A tyrosine on a helix of HxsD, a His-Xaa-Ser system protein from Burkholderiaceae, lay at the center of the site covered by an antibody Fv. Loops from both the heavy chain (HC) and the light chain (LC) met around its ring. All structures and outcomes described here were predicted computationally, and none was tested by experiment.

Target sequence: MSYKIDFDRGAFQIDVIQKAAYRFIDRMSVEFQLDEKHVHCTLGLNSQEVDHDALIQDFHKEVLDQALRKQVASETESIRHLILARAFSRTGLT

Starting design: VH: QVQLVQSGAEVKKPGASVKVSCKASGYTSTHFFIHWVRQAPGQGLEWMGRIDYKHVITKYAPRLQDRVTMTRDTSTSTVYMELSSLRSEDTAVYYCARNEDLELEYWGQGTTVTVSS VL: DVVMTQSPLSLPVTLGQPASISCKSSQSIDPRFVNNILNWFQQRPGQSPRRLIYWISDRASGVPDRFSGSGSGTDFTLKISRVEAEDVGVYYCMQENYFYATFGQGTRLEIK

This is the structural model for those sequences.
Amino acid sequence: MSYKIDFDRGAFQIDVIQKAAYRFIDRMSVEFQLDEKHVHCTLGLNSQEVDHDALIQDFHKEVLDQALRKQVASETESIRHLILARAFSRTGLT
Amino acid sequence: QVQLVQSGAEVKKPGASVKVSCKASGYTSTHFFIHWVRQAPGQGLEWMGRIDYKHVITKYAPRLQDRVTMTRDTSTSTVYMELSSLRSEDTAVYYCARNEDLELEYWGQGTTVTVSS
Amino acid sequence: DVVMTQSPLSLPVTLGQPASISCKSSQSIDPRFVNNILNWFQQRPGQSPRRLIYWISDRASGVPDRFSGSGSGTDFTLKISRVEAEDVGVYYCMQENYFYATFGQGTRLEIK
């Protein structure tokens, strides 16, 4: 069973998504295909996985966490604070 | 800074078991892998397995899967590797290694296990 | 099991000169799959191993840019653009997948 997710390359760098995907190496497969605007992820889900929606949401959360870690390292505190408050309140971060 | 401290050297008889510990210190996340890698005297590296610390999912090298068990204890931030039915060829230095995202990786100091009659 | 075969097994190099180490896998490693990772490790004498390269060409934290990885399919290469004295040690390629990981047999780099 597979699930497809696209990430905007302007908003997410490929290394952020790759690092997030590695943390799932023991639970699903992640295939990347790139074009000029997007990273196309294909998630290979095990049929034995009880809650595929939860696994997919965990992946979304990890991508956001990796993006946050990278953003904190590269930007001023006040700008990062504002961006994070908006992004997480709209993504349903849990 | 993350530091991995392994338990001390062990001397064992053939047929016994050994349990090596790997304790993280410093500030750490809970989502990481611990790998175990061993190195017999004068030999190369052999991957033994990995444990997903958060989800407690283990994967073992096919050659060792019947004899190796990896566990963790969250109250002490410690991972254990137990190898049973020891043979003389299990004499090696046993390393634990932690990584979260491949870019940052930390290694323990190694634990010498000697199996001799 | 995926078998990783390194060559050469012993590599004497003059200081300041380049070095190149080959690694061949018995199965194709497709970089589009995160679950199919090609890595390089260094072990200096008397020390624990250290990751140098992951995903074929990405350098781990703190690894000098004189180390580079490349390759595709079954053929992979680690290069050191200018060998320094601190580069003495044994170099291992390693594949990691969903099920397990496998090291190559190692390449001992020595200063001649």

That tyrosine, Y22, was flanked by the nonpolar A21 and I25 and the basic K19 and R23. Beyond it, a loop carrying D26 and R27 led into a strand containing V30 through Q33. Antibody residues are marked HC or LC, and unmarked residues belong to the target. Numbering is sequential along each chain. Each variant was compared with the parent, meaning the best design up to that point.

## Variant 1: HC position 57

The first edit was I to Y at HC position 57, in CDR-H2, where isoleucine rested against D26 and R27. It was predicted to be neutral, and the parent was kept. The tyrosine touched only R27, while HC R50 gained a salt bridge to D26. Gains and losses around this target loop may have canceled.

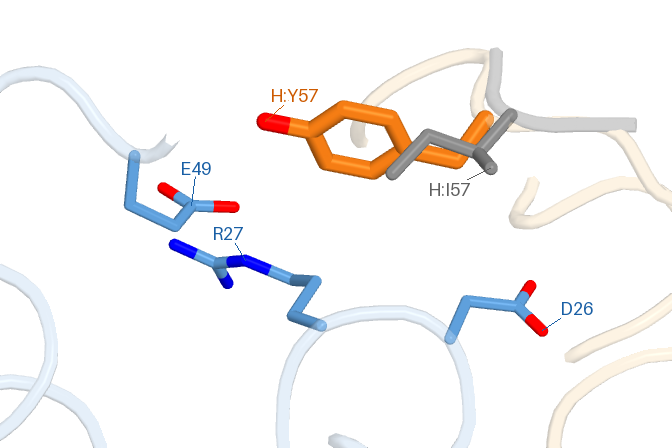
I to Y at HC position 57, with the old side chain in gray, the new one in orange, and target residues D26, R27 and E49 in blue. Only one of the repeated predictions is pictured each time, with dashes for its possible hydrogen bonds; some don't hold up in repeat predictions, and the text doesn't count them.

## Variant 2: LC position 32

In CDR-L1, the edit R to K at LC position 32 replaced an arginine that formed a salt bridge with E31 and a backbone hydrogen bond with F32. Predicted affinity was essentially unchanged, so the arginine stayed. Lysine made both interactions, as might be expected when one requires a positive charge and the other only the main chain.

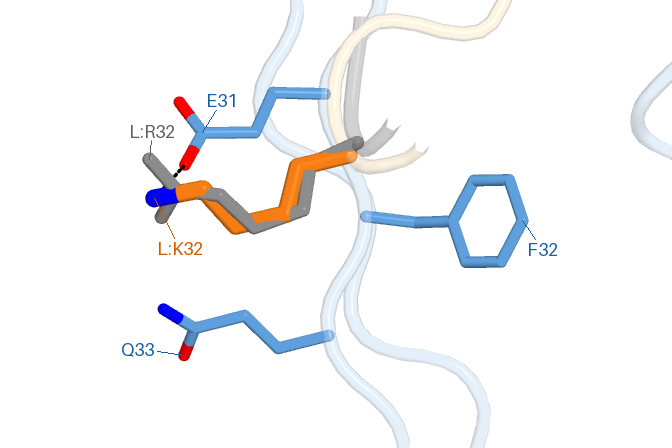
R to K at LC position 32, beside target residues E31, F32 and Q33.

## Variant 3: HC position 100

The edit E to Q at HC position 100 removed a charge from CDR-H3. The glutamate had formed salt bridges with R23 and R69, and its backbone hydrogen-bonded to R23. The variant was level with the parent by the score and was set aside. Glutamine kept only the backbone bond, suggesting that these salt bridges added little net benefit.

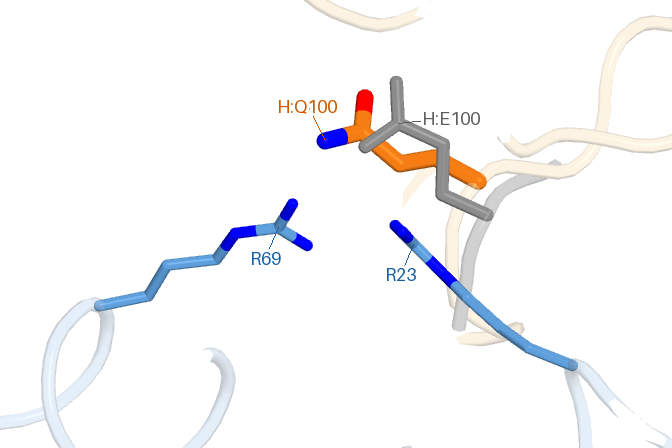
E to Q at HC position 100, with target residues R23 and R69.

## Variant 4: LC position 96

LC E96, in CDR-L3, hydrogen-bonded to Y22 and lay against both Y22 and I25. With the edit E to M at LC position 96, the variant was predicted to bind worse and was dropped. Methionine preserved the packing but lost the hydrogen bond, and LC N35 also lost its bond to the V30 backbone. The hydroxyl of Y22 probably needed a good acceptor here, which a largely nonpolar side chain could not supply.

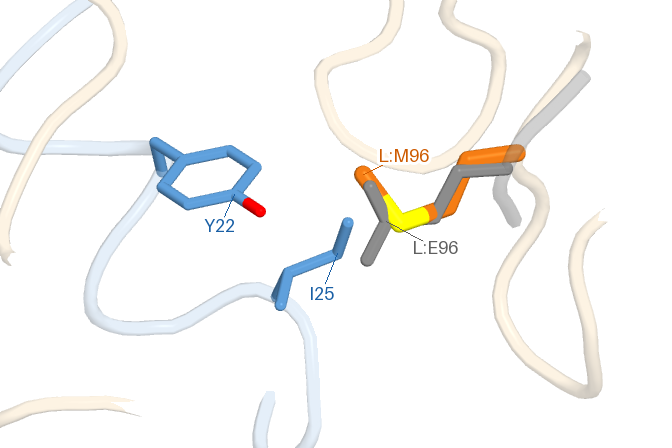
E to M at LC position 96, with target residues Y22 and I25.

## Variant 5: LC position 35

The edit N to I at LC position 35 replaced a CDR-L1 asparagine that touched I25 and S29 and hydrogen-bonded to the V30 backbone. Predicted affinity hardly moved, and the parent stood. Isoleucine settled against A21, I25 and V30, so nonpolar contact apparently made up for the missing hydrogen bond.

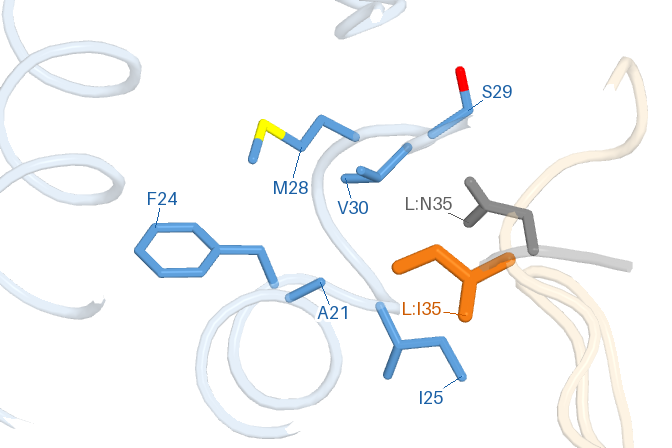
N to I at LC position 35, among target residues including A21, I25, S29 and V30.

## Variant 6: LC position 96

The edit E to R at LC position 96 reversed the charge of the glutamate that bonded to Y22 and touched I25. Predicted affinity was far lower, and the glutamate was retained. The complex could not be modelled with confidence, leaving no new contacts to interpret. Arginine is bulkier and, like methionine, cannot match a carboxylate as an acceptor, which may explain why neither suited this position.

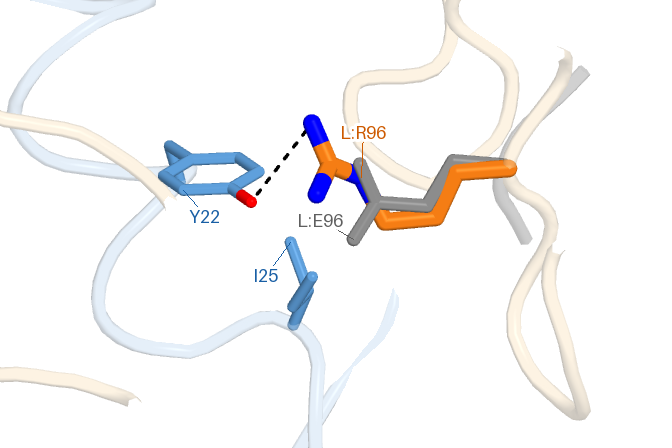
E to R at LC position 96, with target residues Y22 and I25.

## Variant 7: LC position 58

In CDR-L2, the edit D to N at LC position 58 altered a residue that only grazed Q18. It was predicted to strengthen binding, and this variant became the parent. Asparagine hydrogen-bonded to Q18, and nearby LC W55 gained contact with F32, although HC N99 lost touch with Y22. An amide can donate as well as accept hydrogen bonds, and its lack of charge may also have suited the neighborhood of D15.

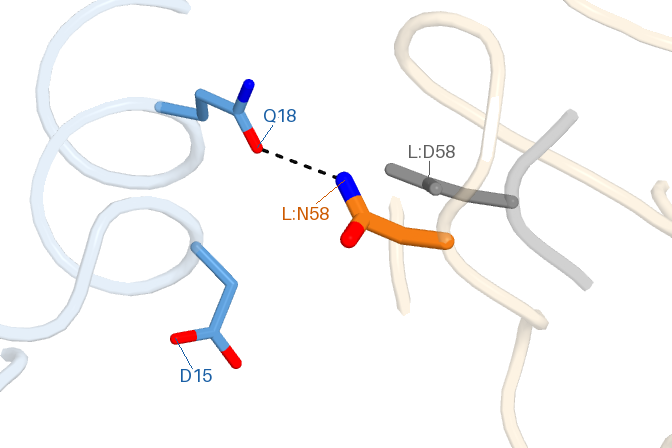
D to N at LC position 58, near target residues D15 and Q18.

## Variant 8: HC position 102

The edit L to V at HC position 102 shortened a CDR-H3 side chain that leaned on Y22. The variant was inferior by the score, so leucine remained. Valine still reached Y22, but the hydrogen bonds from LC N58 to Q18 and from HC H31 to R23 disappeared as other contacts formed. The shorter, beta-branched residue may have changed how the antibody sat on the helix.

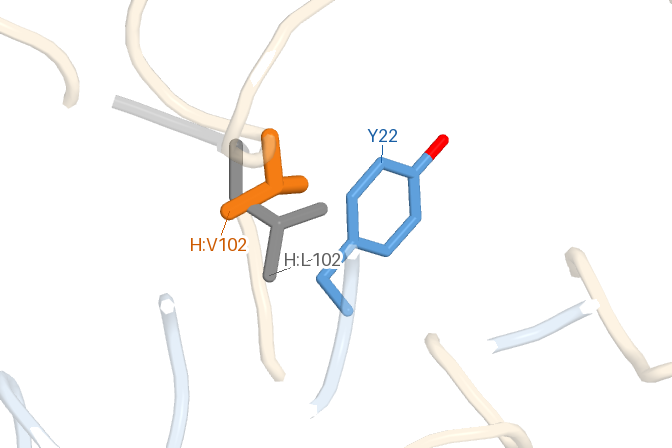
L to V at HC position 102, beside target residue Y22.

## Variant 9: HC position 31

HC H31, in CDR-H1, lay against R23 and hydrogen-bonded to it through both backbone and side chain. The edit H to W at HC position 31 gave higher predicted affinity and was carried forward alongside LC N58. Tryptophan kept the backbone bond and the packing with R23 while extending to F24 and E62. HC D101 also gained contacts with R23 and Q66. The broader ring probably covered enough additional surface to outweigh the lost side-chain bond.

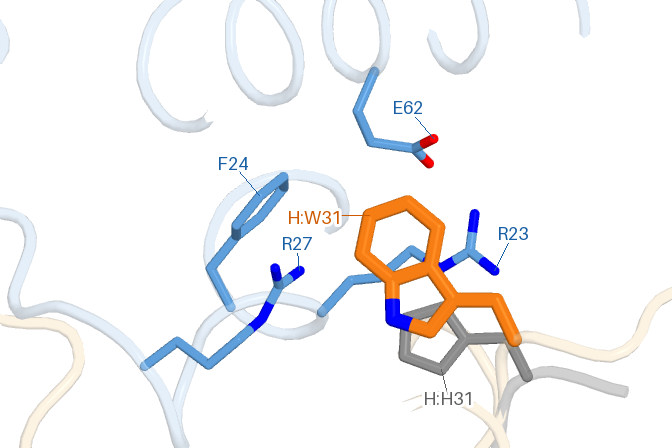
H to W at HC position 31, with target residues R23, F24, R27 and E62.

## Variant 10: HC position 52

The edit D to P at HC position 52 removed a CDR-H2 aspartate that sat against the similarly charged D26. It was predicted to be strongly deleterious and was discarded. Proline scarcely reached D26, and HC I57 lost contact with both D26 and R27. Any relief of repulsion was probably outweighed by a disturbance of the loop, since proline restricts the backbone and lacks an amide hydrogen.

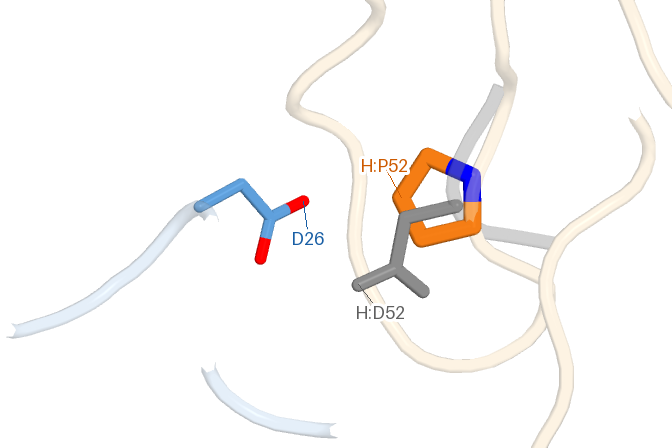
D to P at HC position 52, beside target residue D26.

## Variant 11: HC position 52

The edit D to K at HC position 52 placed a positive charge where the aspartate had faced D26. This variant was predicted to bind far worse, and the parent was kept. Lysine formed a salt bridge with D26 and a hydrogen bond to the R23 backbone, but it also approached the positive R27, which lost its contacts with HC H55. Both replacements thus cost CDR-H2 contacts with R27, suggesting that the small aspartate helped keep its neighbors in place.

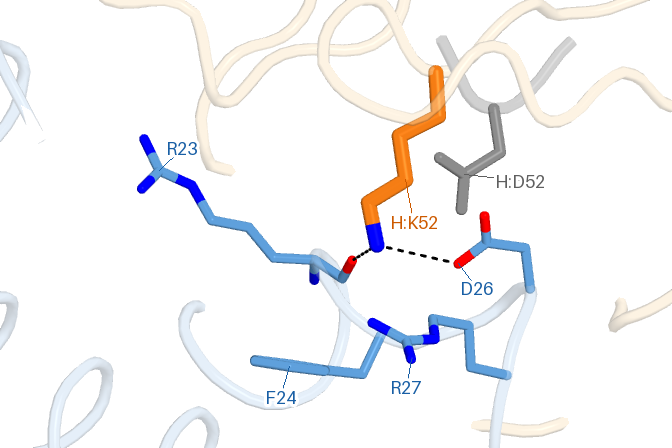
D to K at HC position 52, with target residues R23, F24, D26 and R27.

## Variant 12: LC position 98

In CDR-L3, the edit Y to S at LC position 98 took away a ring that rested on D26. The variant was superior by the score and became the parent. Serine only brushed I25 and D26, but HC R50 and HC K59 now formed salt bridges with D26, which no longer lay against HC D52 or HC F33. Removing the ring apparently gave the target's carboxylate access to more suitable partners.

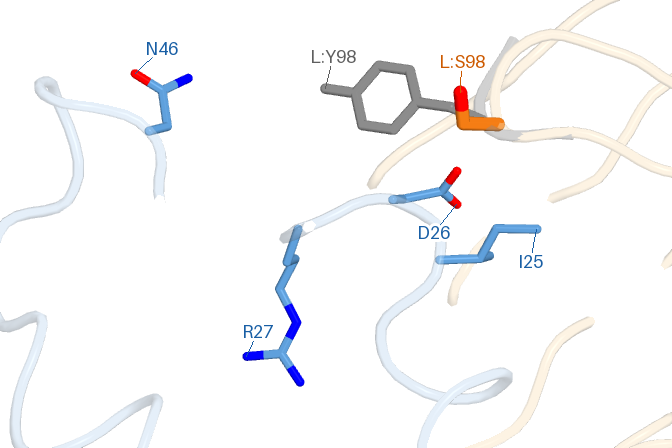
Y to S at LC position 98, with target residues I25, D26, R27 and N46.

## Variant 13: HC position 50

The edit R to Q at HC position 50 replaced the CDR-H2 arginine that now touched I25 and paired with D26. It was predicted to weaken binding and was not adopted. Glutamine made only glancing contact with Y22 and D26. HC K59 also lost its salt bridge, and D26 again lay near HC D52, supporting the inference that positive partners for D26 mattered.

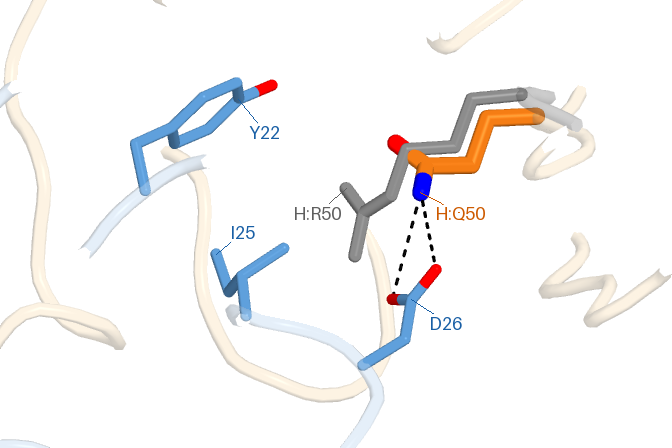
R to Q at HC position 50, near target residues Y22, I25 and D26.

## Variant 14: LC position 32

The edit R to Y at LC position 32 exchanged the arginine that paired with E31 and both touched and backbone-bonded to F32. The variant was predicted to bind about as well as the parent, which was retained. Tyrosine lost the salt bridge but kept the F32 interactions and reached L34. As with lysine, survival of the main-chain bond may explain the tolerance.

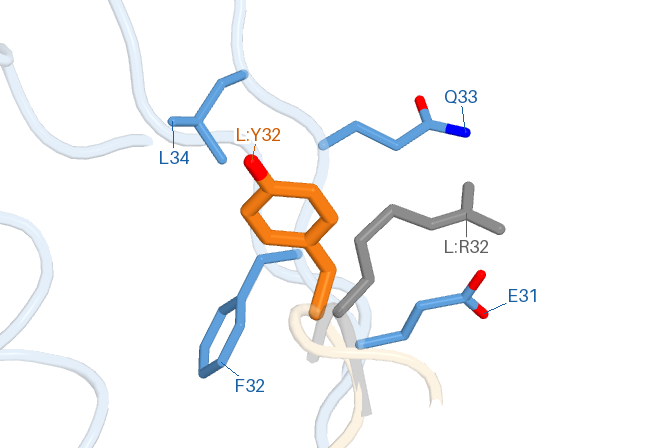
R to Y at LC position 32, along target residues E31 through L34.

## Variant 15: HC position 33

HC F33, in CDR-H1, spread its ring across Y22, R23 and I25. After the edit F to V at HC position 33, predicted affinity was lower, so phenylalanine stayed. Valine made no consistent contact with the target and was presumably too short to fill the space.

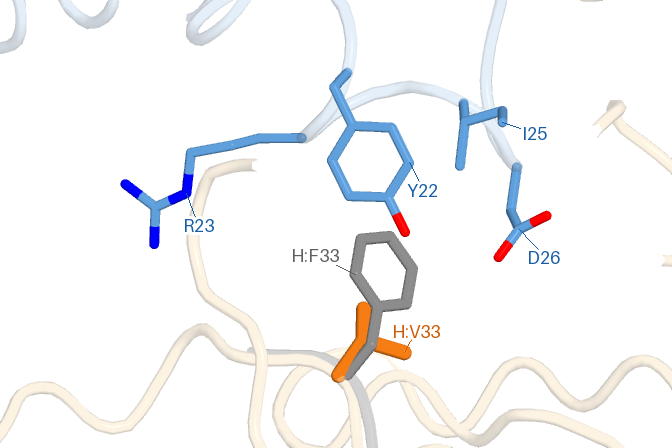
F to V at HC position 33, with target residues Y22, R23, I25 and D26.

## Variant 16: LC position 34

The edit V to T at LC position 34 put a hydroxyl into CDR-L1, where valine nestled among A21, I25, V30 and F32 and shared a backbone hydrogen bond with V30. It was predicted to be neutral and was not carried forward. Threonine kept that bond and the packing with A21 and V30. It also added a hydrogen bond to the V30 backbone, which may have offset the lost contact with I25 and F32.

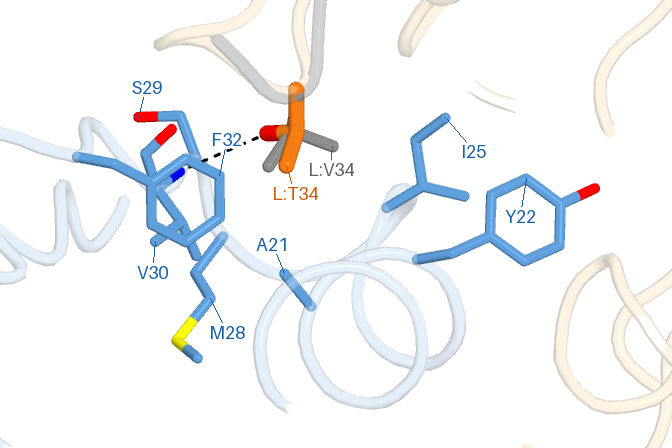
V to T at LC position 34, among target residues including A21, I25, V30 and F32.

## The final design and the target's preferences

Variant 12 was the best overall, combining D to N at LC position 58, H to W at HC position 31 and Y to S at LC position 98. It was predicted to bind far better than the starting design, and its interface was modelled with confidence.

Final design: VH: QVQLVQSGAEVKKPGASVKVSCKASGYTSTWFFIHWVRQAPGQGLEWMGRIDYKHVITKYAPRLQDRVTMTRDTSTSTVYMELSSLRSEDTAVYYCARNEDLELEYWGQGTTVTVSS VL: DVVMTQSPLSLPVTLGQPASISCKSSQSIDPRFVNNILNWFQQRPGQSPRRLIYWISNRASGVPDRFSGSGSGTDFTLKISRVEAEDVGVYYCMQENSFYATFGQGTRLEIK

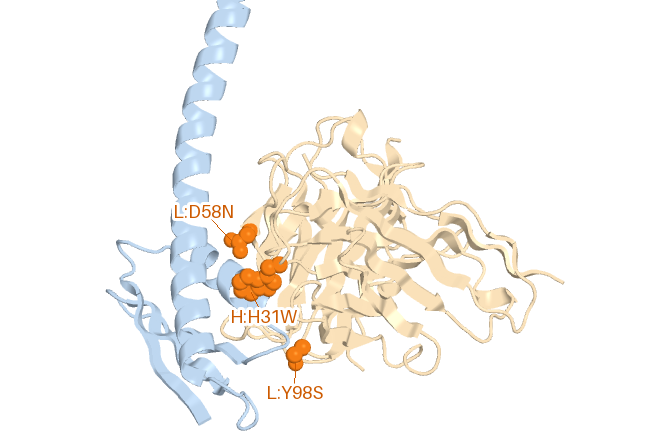
The final complex, with the target in pale blue, the antibody in pale orange, and side chains that differ from the start as orange spheres.

The predictions favored enclosing Y22 with large nonpolar side chains, phenylalanine at HC position 33 and leucine at HC position 102, while offering its hydroxyl an acceptor at LC position 96. On either side, they favored a broad aromatic ring at HC position 31 over R23 and F24, and a neutral amide at LC position 58 facing Q18. D26 was best served by the positive HC R50 and HC K59, together with a small residue at LC position 98. Along the target strand, LC positions 32 and 34 tolerated the replacements tried, all of which preserved the backbone pairing. LC position 35 accepted isoleucine, and the charge at HC position 100 appeared dispensable.

The predictions disfavored shrinking the nonpolar residues around Y22, replacing LC E96 with a nonpolar or positive residue, and removing the charge of HC R50. They also argued strongly against proline or lysine in place of HC D52, even when that aspartate sat beside a like charge.